The target is a CoA-binding domain-containing protein.

Target sequence: MMKNKKTLLLGATTKTDRYAFRAINALTQKGHTVIAIGQNAGEVAGVKIHTKAIPVKNIDTVTLYLNPTRQRDYYNYIIEAQPKRVIFNPGTENPELYQLLELNNIEAEVACTLVLLATNQY

Starting nanobody, numbered sequentially like the target: QVQLQESGGGLVQAGGSLRLSCAASGFTSSNDYAGWYRQAPGKEREFVAWIWSDGVTKYADSVKGRFTISRDNAKNTVYLQMNSLKPEDTAVYYCARADLDSYPLEVYWGQGTQVTVSS

Predicted starting complex, target first:
Amino acid sequence: MMKNKKTLLLGATTKTDRYAFRAINALTQKGHTVIAIGQNAGEVAGVKIHTKAIPVKNIDTVTLYLNPTRQRDYYNYIIEAQPKRVIFNPGTENPELYQLLELNNIEAEVACTLVLLATNQY
Amino acid sequence: QVQLQESGGGLVQAGGSLRLSCAASGFTSSNDYAGWYRQAPGKEREFVAWIWSDGVTKYADSVKGRFTISRDNAKNTVYLQMNSLKPEDTAVYYCARADLDSYPLEVYWGQGTQVTVSS
Repeated sequence: MMKNKKTLLLGATTKTDRYAFRAINALTQKGHTVIAIGQNAGEVAGVKIHTKAIPVKNIDTVTLYLNPTRQRDYYNYIIEAQPKRVIFNPGTENPELYQLLELNNIEAEVACTLVLLATNQY
Repeated sequence: QVQLQESGGGLVQAGGSLRLSCAASGFTSSNDYAGWYRQAPGKEREFVAWIWSDGVTKYADSVKGRFTISRDNAKNTVYLQMNSLKPEDTAVYYCARADLDSYPLEVYWGQGTQVTVSS
């Protein structure tokens, strides 16, 4: 059983063929608390999808399922959450945000959340 | 049925080099993950390096600058070039492959190849 790493997931969706949907299921299945933010309200694996940036506390990990353009709306939100790390999943790599994270002592990790979970490396 | 076969392990003096290979059969994916992991006796399996289908790579801090992961898609084979080997690199090395488009995601593991680095 993995230690609970409270996770803020940005780019949530109920579309079953999307990586974000799969990630919410995998995170929950592994015992992580998930706060999910996406464009459309819904629920995945008992996790409500919020359509606006709600206040968060004690976030260990932010995982991104947003392209770099969409990430810009969340820069302040991510920095204020003060996670230990931000995971950049395939297609979300963003050097501009890497710089902001470094200035704020937040680790940028280029990785696939699903693979990290499946290999016990999350 | 997916099978991964590692090769290239063995005994080497500190400072030496080895090249590990991982040939896959039965695995096909246009969006795949390939990685190397290692496990020393009494320790948990740890990440070494990964490479995605688009060529992006990542390395554990302990191996950066010494190890290089690469792939030959025509041979469905992933490689780990290990240079400047240290006794601390002694472990069983496993390759892993995953089709990132599969759901649920399943990681396939090889049987492992022993690498022993003597001082």

Every structure and outcome here is computed rather than measured at the bench.

## Round 1: Two alanines in CDR3

Would the S102A/Y103A variant bind less well than the starting nanobody? Yes, the prediction is weaker binding.

The binder initially meets target Arg22 with a hydrogen bond from the Ser102 backbone and packing from Tyr103. Alanine keeps the backbone but removes the ring, so lost packing is a plausible cause, though the variant cannot be placed reliably. The starting design remains the incumbent.

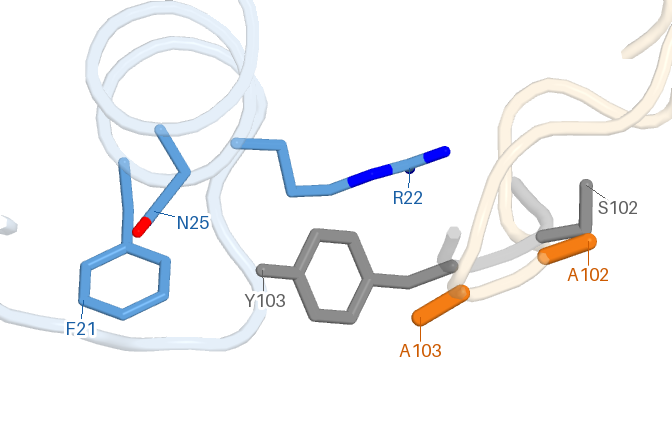
S102A/Y103A near target Phe21, Arg22 and Asn25, with old side chains gray, new ones orange and target residues blue. Only one of the repeated predictions is pictured each time, with dashes for its possible hydrogen bonds; only those that persist from model to model count as bonds in the text.

## Round 2: Smaller side chains in CDR2

Does W50L/K58S strengthen binding? Yes, predicted binding strengthens greatly.

Binder Trp50 rests against target Val110, whereas Leu50 only grazes Val110 and Ala111. Position 58 trades lysine's salt bridge with target Glu109 for serine's packing and hydrogen bond to the Val110 backbone. Binder Leu105 also gains contact with target Val115. Smaller residues may let this target strand sit closer. Both replacements carry forward.

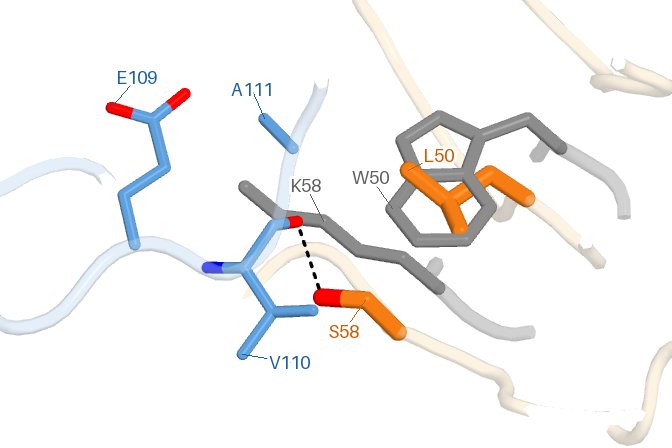
W50L/K58S beside target Glu109, Val110 and Ala111.

## Round 3: Rings at 52 and 102

After W52Y/S102W, does the nanobody bind more or less avidly? More avidly, the prediction suggests.

Binder Trp52 lies against target Pro90, Ala111 and Cys112. Tyr52 keeps the Pro90 contact and hydrogen-bonds to the Cys112 backbone. Binder Trp102 merely brushes target Arg22, without serine's backbone bond. The tyrosine looks the likelier contributor, but the pair cannot be separated, and both join the incumbent.

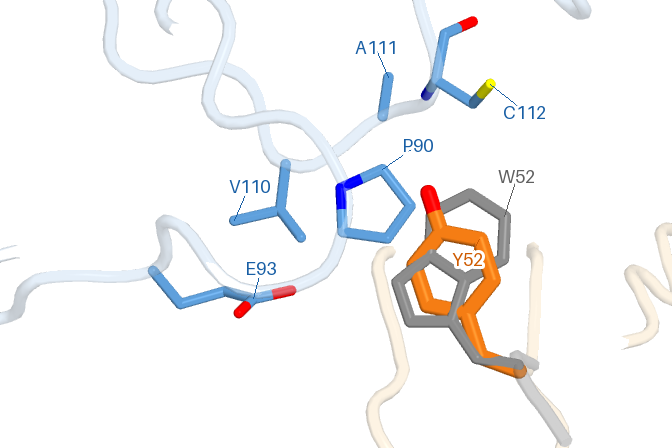
W52Y among target Pro90, Ala111 and Cys112.

## Round 4: Glycine and glutamine

If S53G/Y103Q were made, would binding suffer? No, it is predicted to improve.

Binder position 53 has no lasting target contact before or after, and Gln103 leans on target Arg22 as tyrosine does. What changes is that the backbones of binder Leu100 and Trp102 gain hydrogen bonds to Arg22, perhaps because CDR3 settles better around it. Both replacements are kept.

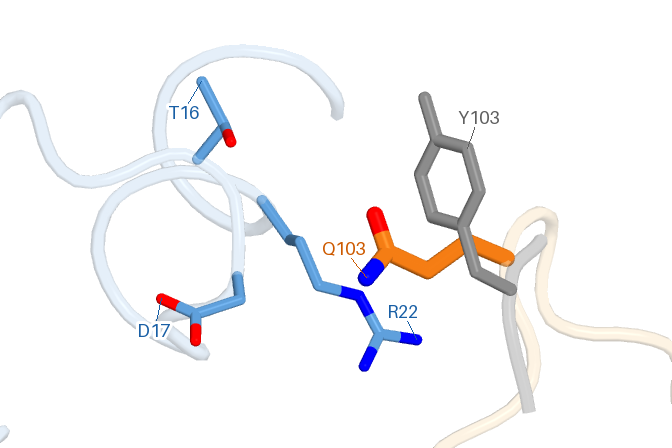
Y103Q near target Thr16, Asp17 and Arg22.

## Round 5: Positions 31 and 52

Up, down, or flat: where does N31Y/Y52L take binding? Sharply down, by prediction.

In the incumbent, Asn31 hydrogen-bonds to target Tyr19, while Tyr52 engages target Pro90 and Cys112. Leucine offers neither a ring nor a hydroxyl, which may matter, but no dependable structure emerges to apportion blame. The incumbent stays.

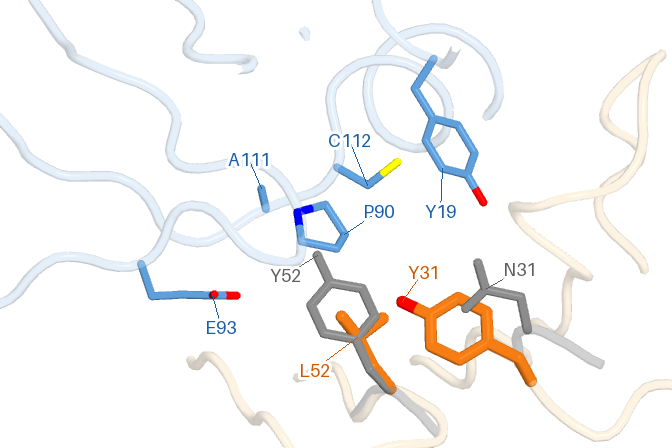
N31Y/Y52L laid onto the incumbent's pose, near target Tyr19, Pro90 and Cys112.

## Round 6: Methionine and serine

Would S58M/D101S bind less well than the incumbent? Yes, its modelled binding is far weaker.

Methionine lacks the hydroxyl that binder Ser58 offers the target's Val110 backbone, and serine may be too short to reproduce binder Asp101's bond to target Tyr19. With the variant's placement uncertain, both explanations are inferences. Neither replacement is kept.

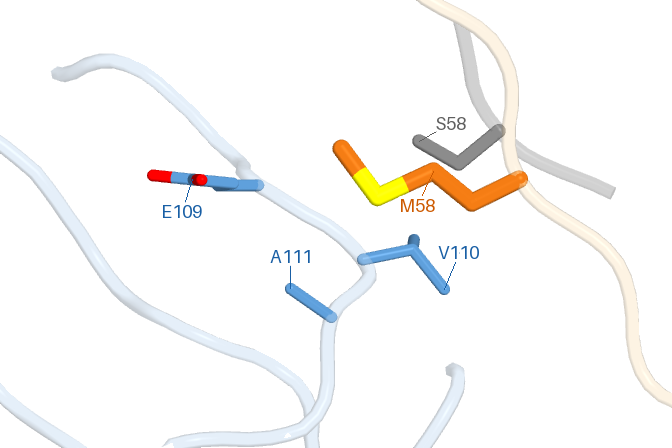
S58M beside target Glu109, Val110 and Ala111.

## Round 7: Tyrosine and a longer acid

Does N31Y/D101E strengthen binding? No, predicted binding gets weaker.

Binder Tyr31 loses asparagine's hydrogen bond to target Tyr19 and finds no stable partner. Yet binder Glu101 preserves aspartate's bond to Tyr19, and binder Leu100 adds packing and a backbone bond there. These mixed changes do not clearly explain the decline. The incumbent stands.

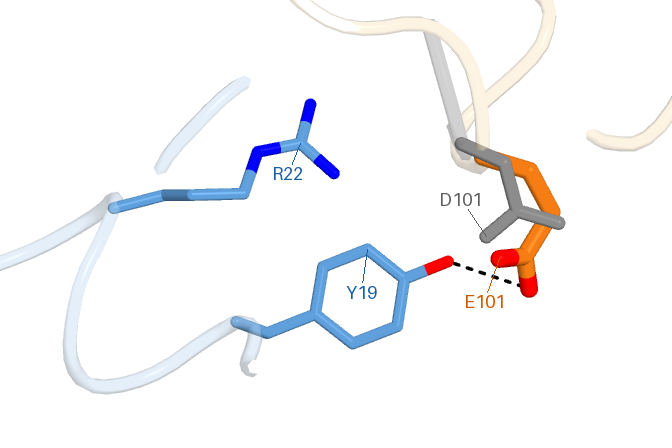
D101E with target Tyr19 and Arg22.

## Round 8: Positions 101 and 103

After D101N/Q103L, is binding more or less avid? Much less avid, as computed.

Binder Asn101 only skims target Tyr19, losing aspartate's hydrogen bond, while Leu103 touches Tyr19 as well as target Arg22. The binder's Leu100 backbone gains a bond to Tyr19, but both it and the Trp102 backbone release Arg22. Greasy contact seems a poor substitute for this polar network, and the pair is dropped.

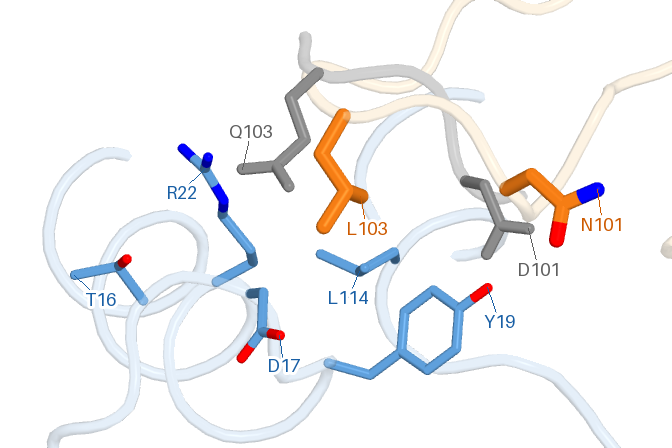
D101N/Q103L around target Asp17, Tyr19 and Arg22.

## Round 9: Two tyrosines

If S58Y/Q103Y were made, would binding suffer? Yes, it is expected to.

Binder Tyr58 covers target Glu109 and Val110, bonding to the backbone of Ala108 instead of Val110. Binder Tyr103 still contacts target Arg22, but the Leu100 and Trp102 backbones lose their bonds to that arginine while the Asp101 backbone gains one. This echoes round 4 in reverse, suggesting that glutamine suits the loop better. The incumbent is unchanged.

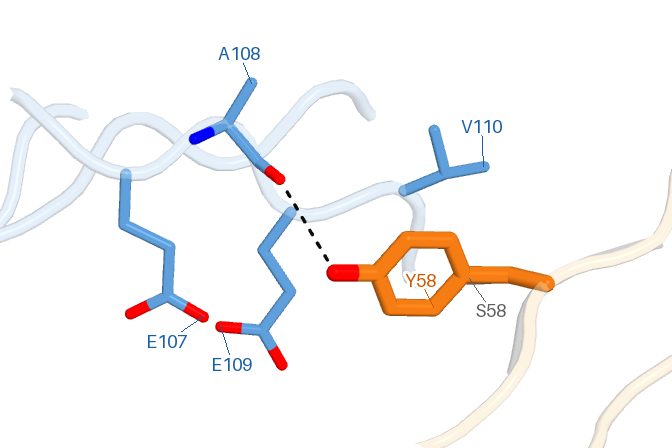
S58Y along target Ala108, Glu109 and Val110.

## Round 10: Proline and asparagine

Up, down, or flat: what does Y52P/D101N do to binding? Down, and the predicted fall is steep.

Proline removes the binder's aromatic contact with target Pro90 and its bond to Cys112, and may bend CDR2. Asparagine neutralizes the binder acid that bonds to target Tyr19. No trustworthy arrangement is available to distinguish these effects, and neither replacement survives.

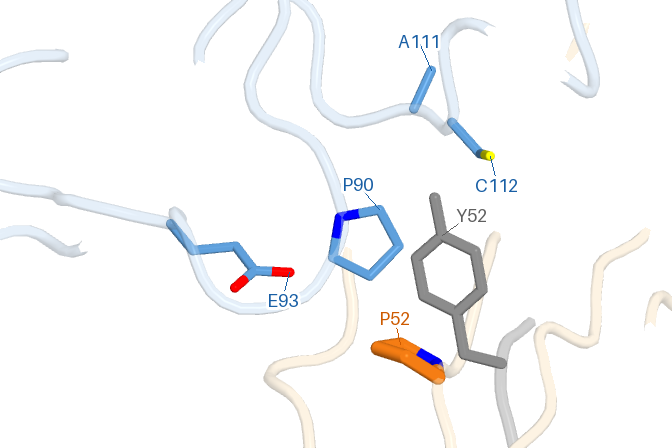
Y52P near target Pro90, Ala111 and Cys112.

## Round 11: Facing a target helix

Would Y33M/L105F bind less well than the incumbent? Yes, far less well in the prediction.

Binder Tyr33 sits against target Val115, and Leu105 against target Leu114 and Val115. Both replacements are hydrophobic, so this helical patch may demand a particular shape too, although the variant's geometry remains unresolved. We keep the incumbent.

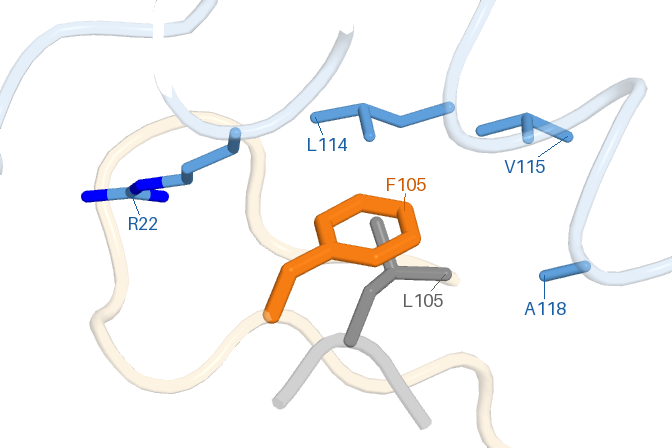
L105F beside target Leu114, Val115 and Ala118.

## Round 12: Lysine and leucine

Does S58K/Q103L strengthen binding? No, computed binding becomes much weaker.

Restoring lysine removes the binder serine that bonds to target Val110, and leucine replaces the polar glutamine beside target Arg22. The complex is too uncertain to show whether the original salt bridge returns. Both replacements are set aside.

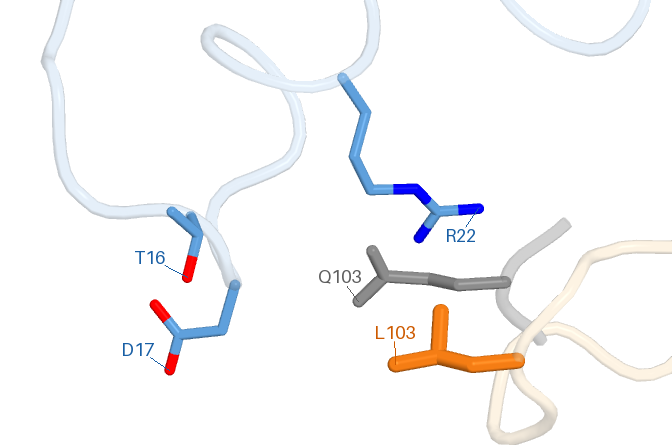
Q103L laid onto the incumbent's pose, near target Thr16, Asp17 and Arg22.

## Round 13: Isoleucine and phenylalanine

After N31I/Y52F, does the nanobody bind more or less avidly? Apparently neither, as predicted binding looks about the same.

Binder Ile31 gives up the bond to target Tyr19. Phe52 loses the bond to target Cys112 but nestles against Pro90, Ala111 and Cys112. Binder Leu50 and Leu100 gain packing with target Ala111 and Tyr19, respectively, while binder Asp54 approaches the like-charged target Glu93. Added packing may offset these polar costs. The incumbent holds its place.

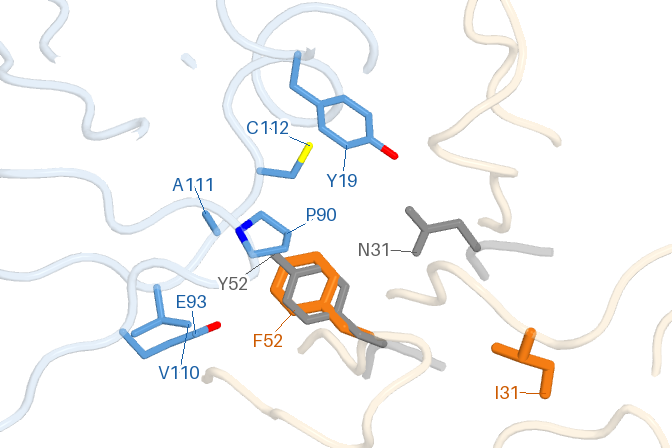
N31I/Y52F with target Tyr19, Pro90, Glu93 and Cys112.

## Round 14: Replacing two leucines

If L50I/L100S were made, would binding suffer? Yes, severely, according to the prediction.

Binder Leu50 only lightly touches target Val110 and Ala111, and Leu100 bonds to target Arg22 through its backbone, which serine retains. Those contacts do not explain the loss, and the variant yields no reliable structure. It is discarded.

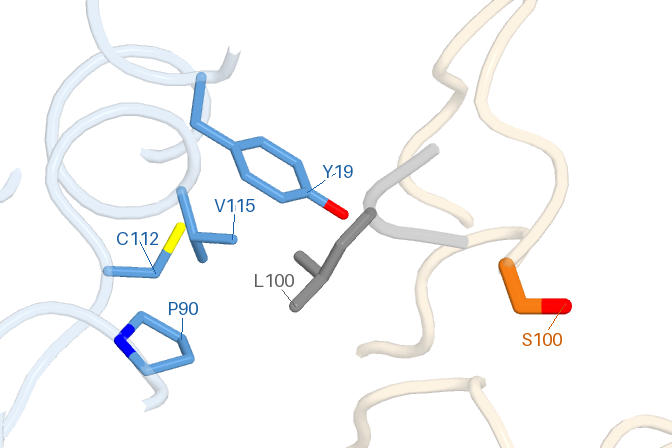
L100S laid onto the incumbent's pose, near target Tyr19, Pro90 and Val115.

## Round 15: Valine and leucine in CDR3

Up, down, or flat: how does L100V/Q103L affect binding? Far down, as modelled.

The incumbent's Leu100 backbone and Gln103 both engage target Arg22. Valine branches close to the backbone and might distort the loop, while leucine removes an amide. The new contacts cannot be established, and neither replacement is adopted.

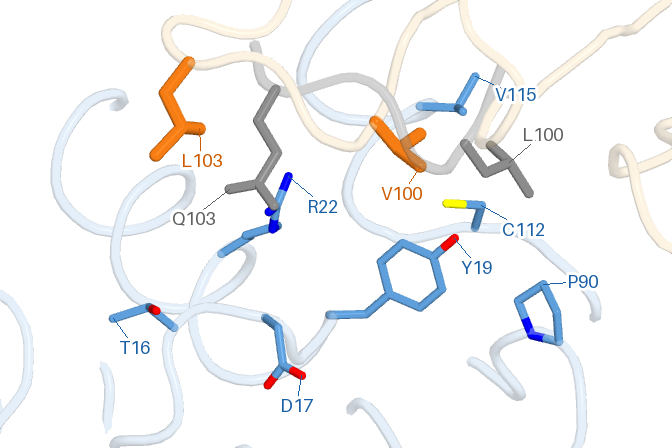
L100V/Q103L among target Asp17, Tyr19, Arg22 and Val115.

## What this target wants

The best design carries W50L/W52Y/S53G/K58S/S102W/Y103Q and is predicted to bind far better than the start.

Final sequence: QVQLQESGGGLVQAGGSLRLSCAASGFTSSNDYAGWYRQAPGKEREFVALIYGDGVTSYADSVKGRFTISRDNAKNTVYLQMNSLKPEDTAVYYCARADLDWQPLEVYWGQGTQVTVSS

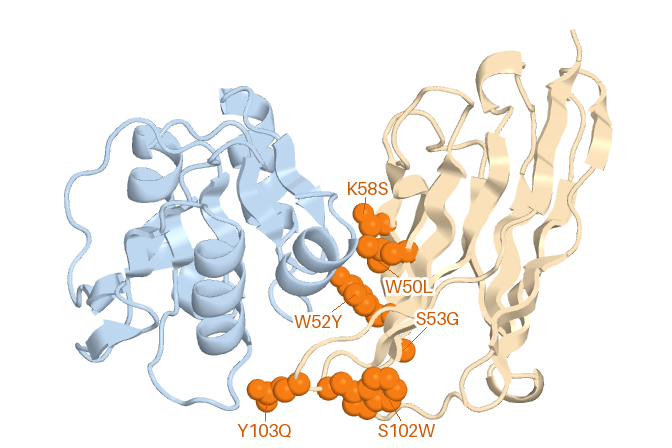
The final complex, with the target pale blue, the binder pale orange and side chains that differ from the start as orange spheres.

In the binder's CDR2, the predictions favor leucine at 50 paired with a small hydrogen-bonding serine at 58, facing target Val110. They also favor an aromatic ring at 52 against target Pro90. Its hydroxyl and binder Asn31 appear dispensable, at least in N31I/Y52F.

In CDR3, they favor Asp101 bonding to target Tyr19, with polar Gln103 and the backbones of Leu100 and Trp102 gathered around target Arg22. Binder Tyr33 and Leu105 supply hydrophobic packing on the target's Leu114–Val115 patch. Framework residues Tyr37, Arg45, Phe47 and Trp109, along with CDR3's Val107, meet the target around Thr119 and Gln121, though their preferences are untested.

The predictions disfavor variants with long or bulky residues at 58, nonaromatic residues at 52, alanine or leucine at 103, replacements of Leu100 or Asp101, or Y33M/L105F. Since every round changes two residues, each single-position preference remains an inference.